The starting design was a 114-residue nanobody against a bacterial ADP-ribosylation/crystallin J1 protein, or possibly one domain of it. It was modelled lying across a target helix and the neighbouring loops. Both the structures and the binding changes here were computed from predicted interfaces, and none was measured. Numbering runs sequentially along each chain, with no antibody scheme.

Target: METTRLYRPVGLKEMELIAETGYTEFPPRLDWQPIFYPVTNQQYAEQIAFEWNTVDEFSGFIGIVTAFEVKTAFLEKYEVQNVGDKSHNELWVPSEDLMEFNSNIYNGIELVNVFFTARSFISSNVELKHKLDSFRK

Starting nanobody: DVQLQESGGGLVQAGGSLRLSCAASGSISSANSMGWWRQAPGKEREFVARIFNSTLNFLADSVKGRFTISIDSAENTLALQMNRLKPEDTAVYYCFADGRNLYWGQGTQVTVSS

In silico complex, binder last:
């Protein structure tokens, strides 16, 4: 089975929802979020997490970079969208596709980096808090 | 609902400048992303510039150093300042916003003569 590795920067609220699924699914999009935006490289996700999520109160002033594998054949229906320099590649997944997208994720959703600030919220999910703290220097 | 209306397109000589504006008819304060795409005749639509959550600016490599994207939330407008224009910049330029829905403008023609 061929899979493609994708990344997504998330805030604390989204990460808590992911944890509640046993790290297997991204949560449904909010009404004002018609597109789910996975990105194709870790550096782009880290840029967003570091530059945006850490200053965003809704994110809890914390940037969390997730990584996951998706069946490559499923991804063929989405074009890669370049929205910057050569590294700024993402997919535009309609929110109505997200349930099917989640069913094509292999081996769950992994945390690969975390950017903390002095303002970062602390999760009440003890297991997730431990995972996040493991990225502190 | 947000409606987007572009303005500022036209004919300009190579090396010249244009400023495109995109007026929004509803609130854009909650938009996840706003930007500009363009489409030349016989070509696929291509990315030009993007403001992500009103803070992060992204520009296509072909326009870096020449184009500047900005937003005026008080006026509900998105702007694209285009300097040192080249014939390769000739296209219809579309304003885009990702808010409660995906919103596209009607497009404005930019023609750069050599």
């Amino acid at each position: 089975m061929e899979t493609t590795r994708l990344y997504r920067p998330v805030g604390l609220k989204e990460m808590e929802l992911i944890a509640e699924t046993g790290y297997t699914e991204f949560p449904p999009r909010l009404d004002w979020q018609p597109i789910f935006y996975p990105v194709t490289n870790q550096q782009y996700a880290e840029q967003i997490a570091f530059e945006w999520n850490t200053v965003d109160e809704f994110s809890g002033f914390i940037g969390i970079v997730t990584a996951f594998e998706v069946k490559t054949a499923f991804l063929e229906k989405y074009e890669v969208q370049n929205v910057g320099d050569k590294s700024h590649n993402e997919l535009w997944v309609p929110s109505e596709d997200l349930m099917e997208f989640n069913s094509n994720i292999y081996n769950g959703i992994e945390l690969v980096n975390v950017f903390f600030t002095a303002r970062s919220f602390i999760s009440s999910n003890v297991e997730l808090k431990h995972k996040l703290d493991s990225f502190r220097k | 609902d947000v409606q987007l209306q572009e303005s500022g397109g036209g004919l300009v000589q190579a090396g010249g400048s244009l400023r495109l504006s995109c007026a929004a008819s509803g609130s854009i304060s909650s938009a996840n992303s706003m930007g500009w795409w363009r489409q030349a005749p016989g070509k696929e639509r291509e990315f030009v510039a993007r403001i992500f959550n009103s803070t992060l600016n992204f520009l296509a490599d072909s326009v870096k150093g020449r184009f500047t994207i900005s937003i005026d939330s008080a006026e509900n407008t998105l702007a694209l300042q285009m300097n040192r224009l080249k014939p390769e910049d000739t296209a219809v330029y579309y304003c885009f916003a990702d808010g409660r829905n995906l919103y596209w403008g009607q497009g404005t023609q930019v023609t750069v003569s050599s």

CDR2 covered the helix. The binder's F52, N53, L56 and F58 lay along the target's Y44, I48, E51 and W52, while R50 hydrogen-bonded to Y44 and formed a salt bridge with loop residue E90. From CDR3, F96, D98 and L102 met the target's P34, I35, Y37 and W92, and N32 in CDR1 bonded to the backbone of target W32. Framework residues touched W92 and the target loop from N82 to D85. Each mutant below was built on, and compared with, the best design up to that point, which I'll call the reference.

S30D, in CDR1, was predicted to be unfavorable for binding. The serine had no steady contact with the target, and the aspartate version could not be placed with confidence. No specific interaction was there to lose, so the contacts don't explain this one.

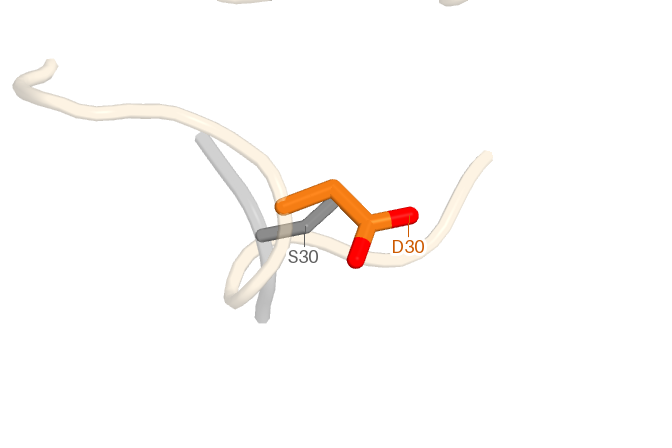
S30D, with no target residue near enough to draw; in these close-ups the old side chain is gray, the new one orange and target residues blue. These views use one predicted model apiece and draw its polar contacts as dashes; the text follows the consensus of the predictions, so the two can differ.

L56N, in CDR2, computed as strongly negative against the reference. The leucine had rested on the target's E51 and W52, and the mutant had no reliable pose. Asparagine is similar in size but polar, so it probably made a poor cover for the tryptophan ring.

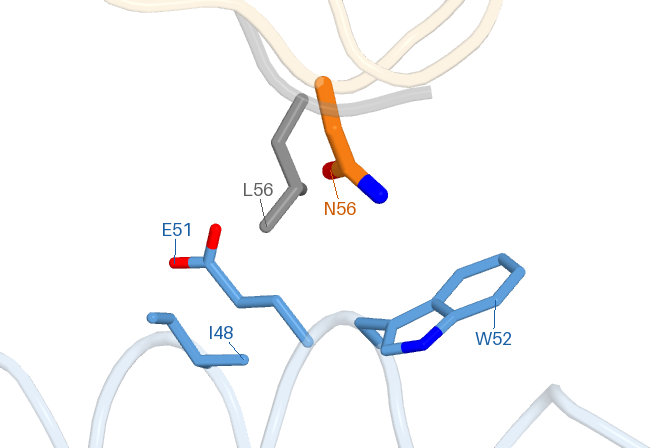
L56N overlaid on the reference pose, near target I48, E51 and W52.

With N53Y and R100Y in place, predicted binding was weaker. N53 in CDR2 had packed against target W52, while R100 in CDR3 only grazed D31, W32 and P34. The mutant's position was uncertain, and this pair alone couldn't show which tyrosine was responsible.

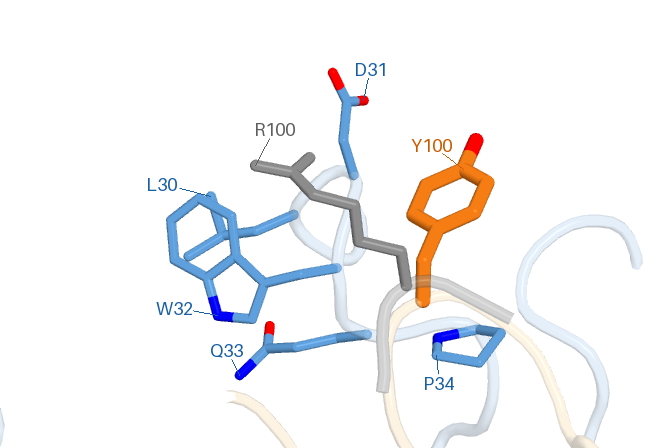
R100Y overlaid on the reference pose, beside the target stretch from L30 to P34.

F58I with L59I, both in CDR2, had an unfavorable predicted effect. F58 had sat against the target's Y44 and H88, whereas L59 hardly reached G84 and D85. No dependable pose emerged. Losing a flat ring between two ring-bearing side chains is a plausible cause, though the changes weren't separated.

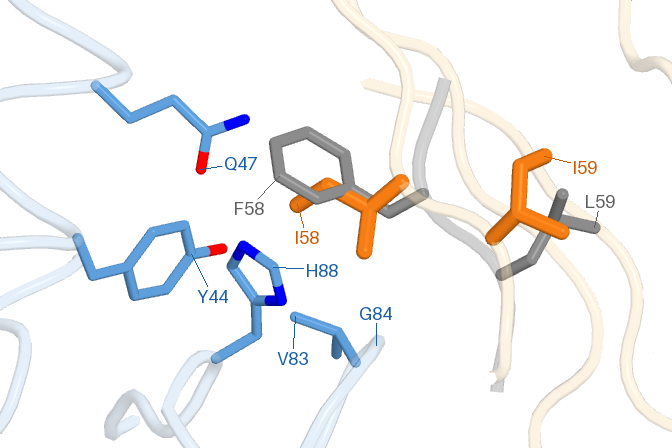
F58I and L59I, with target Y44, Q47, V83, G84 and H88.

R50V plus L59N, again in CDR2, came out strongly negative in the calculation. Valine could neither reach target E90 nor replace the arginine's hydrogen bond to Y44, and the complex was no longer confidently modelled. R50 was the likelier culprit, given how little L59 touched.

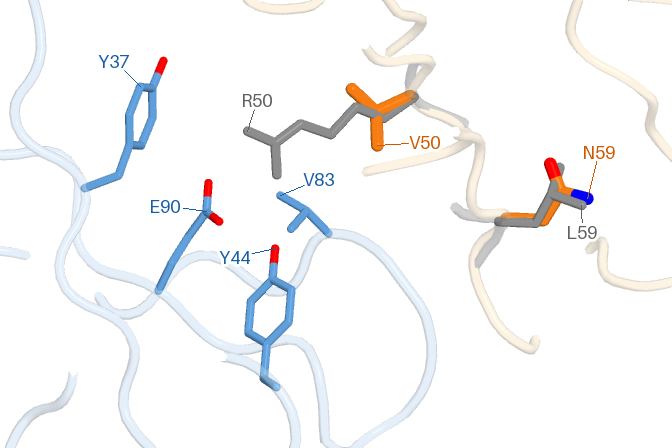
R50V and L59N overlaid on the reference pose, near target Y37, Y44, V83 and E90.

With R50F alone, binding was predicted to be far weaker, and again there was no trustworthy pose. This isolated position 50. A phenyl ring might have imitated the arginine's packing on target V83, but it offered nothing to E90 or the Y44 hydroxyl, which suggests that bulk was not enough.

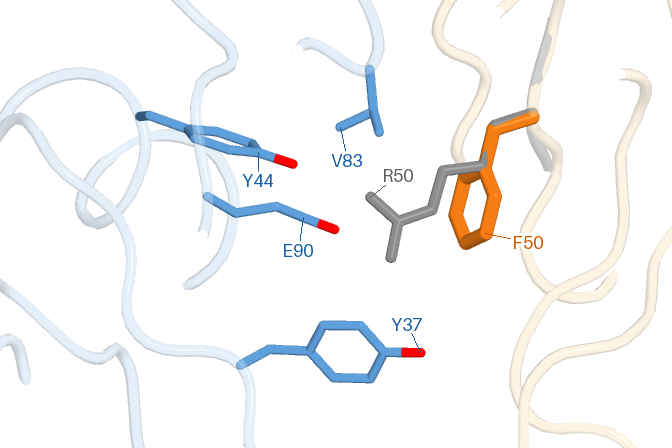
R50F overlaid on the reference pose, near target Y37, Y44, V83 and E90.

Pairing L59A in CDR2 with L102D in CDR3 was very unfavorable for predicted binding. L102 had packed on the target's I35, and L59 was marginal. The mutant found no convincing placement. A carboxylate is costly to bury against a hydrocarbon side chain, which may account for it, although L59A could have contributed.

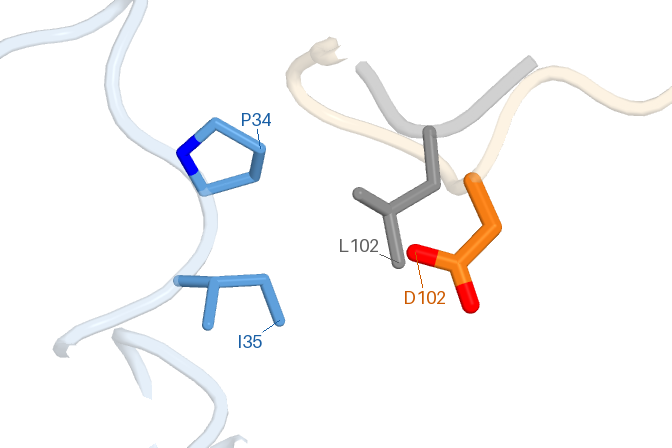
L102D overlaid on the reference pose, next to target P34 and I35.

S33N in CDR1 with N101D in CDR3 computed as positive for binding. S33 had made no consistent contact, but the longer asparagine hydrogen-bonded to the target's Y37. Position 101 just brushed P34 both before and after, and the binder's D98 stopped packing on Y37 while keeping its hydrogen bond. The new bond is the visible explanation, but neither change was tested alone. Both were carried into the new reference.

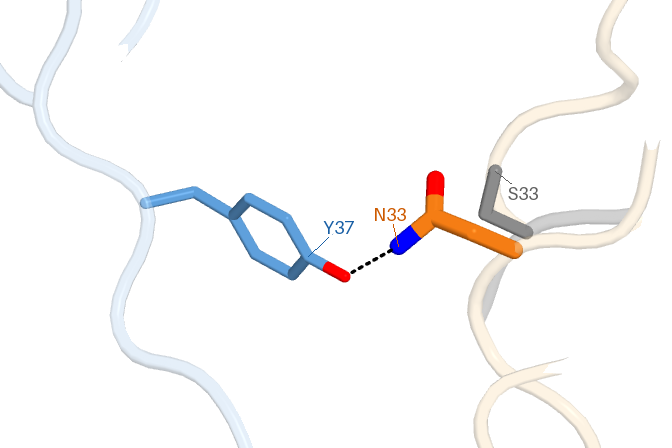
S33N and the target's Y37.

With F52E in CDR2, modelled binding was much weaker than for that reference. The phenylalanine had packed against the target's I48 and W52, and the glutamate mutant had no clear pose. Presumably this greasy patch of helix was a bad place for a charge, especially with the target's acidic E51 on the same stretch.

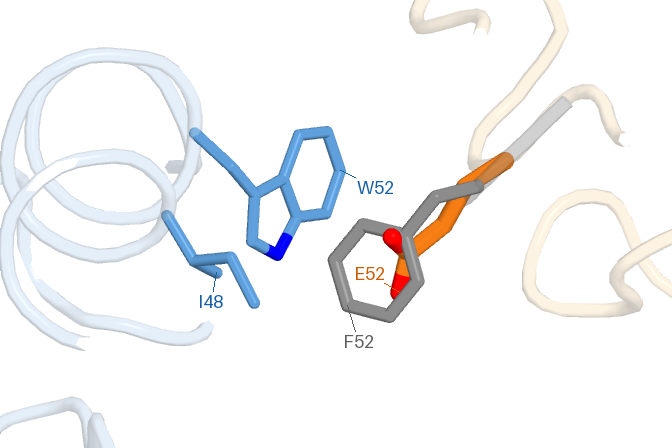
F52E overlaid on the reference pose, against target I48 and W52.

N53D combined with R100Y was predicted to be very unfavorable, and its placement was unreliable. It put an acid where N53 had met target W52, and removed an arginine that lightly touched the loop around the acidic D31. Both changes made the binder more negative near target acids, a possible cause that couldn't be pinned on either one.

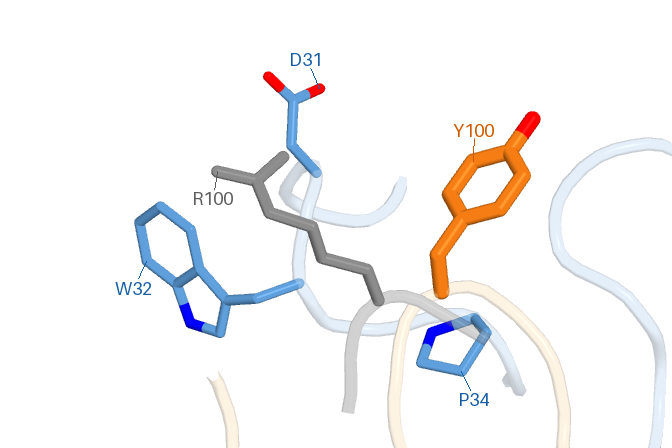
R100Y overlaid on the reference pose, near target D31, W32 and P34.

N53Y by itself gave a positive computed outcome and became part of the reference. Like the asparagine, the tyrosine packed on target W52, but it offered a broad aromatic face. The binder's F52 also gained contact with Y37 and L56 with I48, while T55 left W52 and N32 lost its bond to the W32 backbone. Fuller coverage of the helix apparently outweighed those losses. This pointed to R100Y as the problem in the earlier double-tyrosine mutant, with the caveat that the background had changed since.

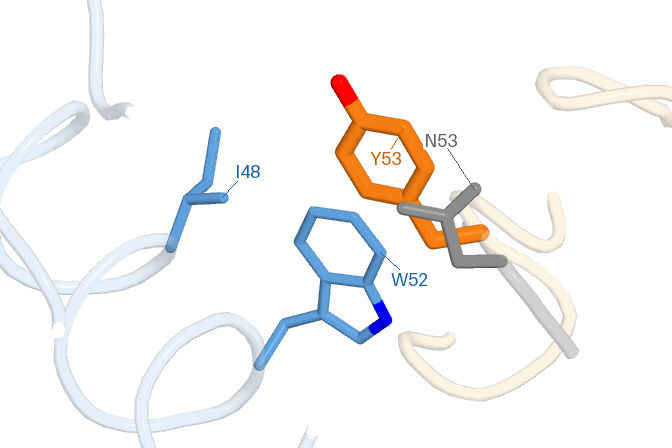
N53Y, with target I48 and W52.

With D98Y and G99Y in CDR3, predicted binding was weaker. Y98 packed on the target's I35 and W92, and Y99 on P34, which the glycine had barely reached. The binder's R100 also settled on P34. However, the hydrogen bonds to target Y37 from both D98 and N33 disappeared, framework W37 came off W92, and framework D61 sat close to the like-charged D85. The added packing seemingly didn't pay for that disruption.

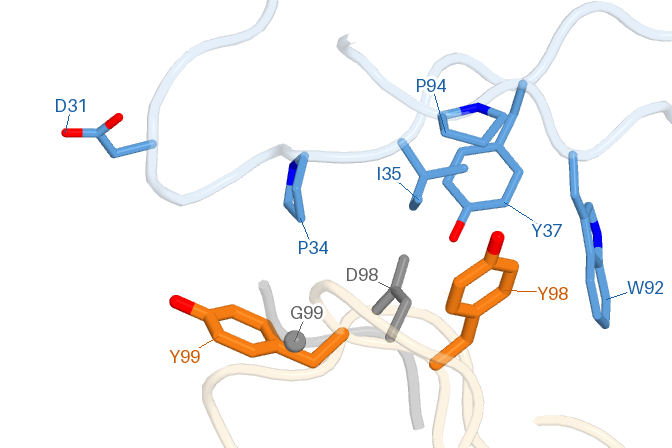
D98Y and G99Y among target D31, P34, I35, Y37, W92 and P94.

N32E in CDR1 together with G99L in CDR3 was favorable for predicted binding. By then N32 only skimmed the target's Q33, whereas the glutamate packed on it, hydrogen-bonded to it and formed a salt bridge with R29. L99 made no steady contact, in place of the glycine's faint ones with W32 and P34. Elsewhere, T55 returned to target W52 and R100 packed on W32. The new charge pair looks like the main gain, though the leucine might have helped by shaping its loop. Both changes were kept.

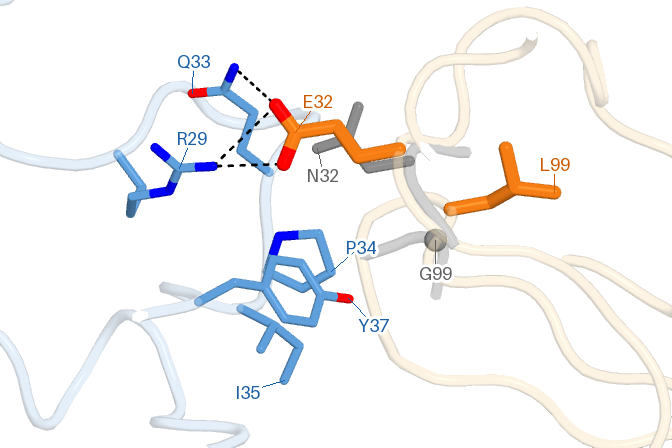
N32E and G99L, with target R29, Q33, P34, I35 and Y37.

L56F and F58H, both in CDR2, computed as strongly negative against the updated reference. F56 kept the leucine's contacts with target I48, E51 and W52 and added Q47. H58 stayed on Y44 and traded H88 for V83, including a backbone hydrogen bond, while the binder's F52 lost I48. The larger ring at 56 may have crowded its neighbour, or histidine may have been too polar, but the contacts don't readily explain so large a drop.

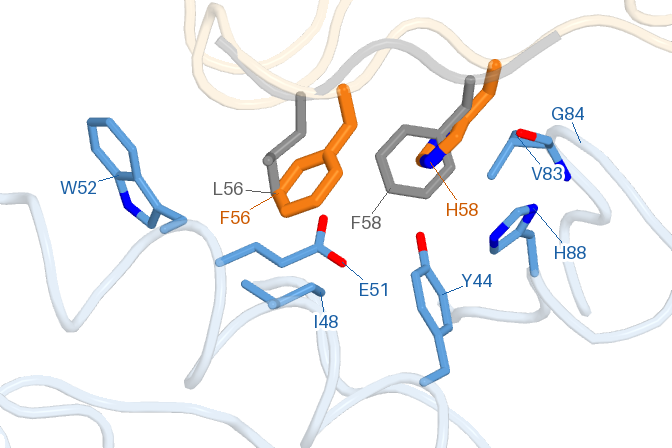
F58H and L56F, with target Y44, I48, E51, W52, V83, G84 and H88.

With R50I in CDR2 and D101N in CDR3, binding was expected to be far weaker, and no pose was dependable. Position 101, which hardly touched target P34, simply went back to its original residue. In this reference R50 packed on V83 and paired with E90 without the Y44 bond. The result matched those for valine and phenylalanine, suggesting that the salt bridge was what the hydrophobic replacements lacked.

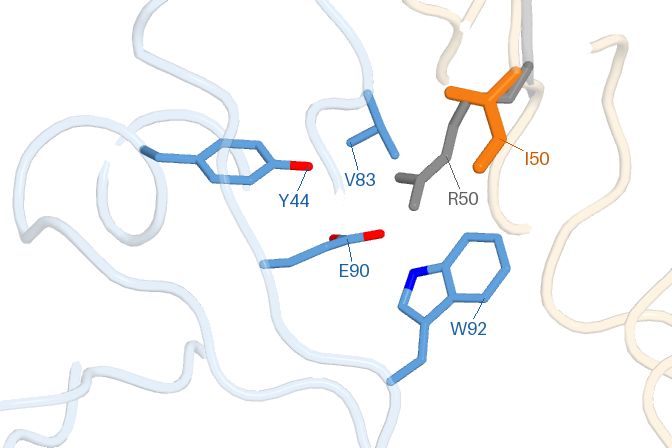
R50I overlaid on the reference pose, near target Y44, V83, E90 and W92.

The best design overall carried N32E, S33N, N53Y, G99L and N101D. It had a confidently modelled interface and was predicted to bind far better than the starting nanobody.

Final sequence: DVQLQESGGGLVQAGGSLRLSCAASGSISSAENMGWWRQAPGKEREFVARIFYSTLNFLADSVKGRFTISIDSAENTLALQMNRLKPEDTAVYYCFADLRDLYWGQGTQVTVSS

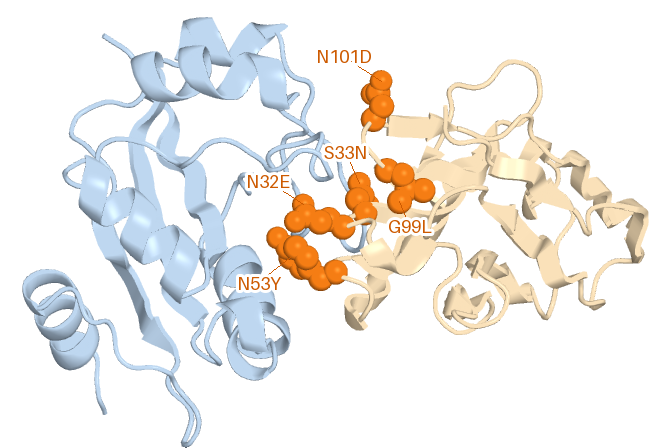
The final complex, with the target pale blue, the binder pale orange and the side chains that differ from the start shown as orange spheres.

For this target, the predictions favor a hydrophobic CDR2 surface over the helix: F52, Y53 and L56 around the target's I48 and W52, and F58 against Y44 and H88. They also favor well-placed polar partners for the loops, namely R50 for target E90, E32 for R29 and Q33, and N33 and D98 for Y37. In CDR3, F96 and L102 supplied nonpolar cover for target W92 in the final model.

The clearest things to avoid, by these predictions, are a hydrophobic residue at 50, an acid at 52 and a polar amide at 56. An acid at 30 also fared worse, for no evident reason. Acids at 53 or 102, tyrosines at 98 to 100, a larger ring at 56 and replacements at 58 or 59 all lost ground in paired changes, so treat those as softer warnings.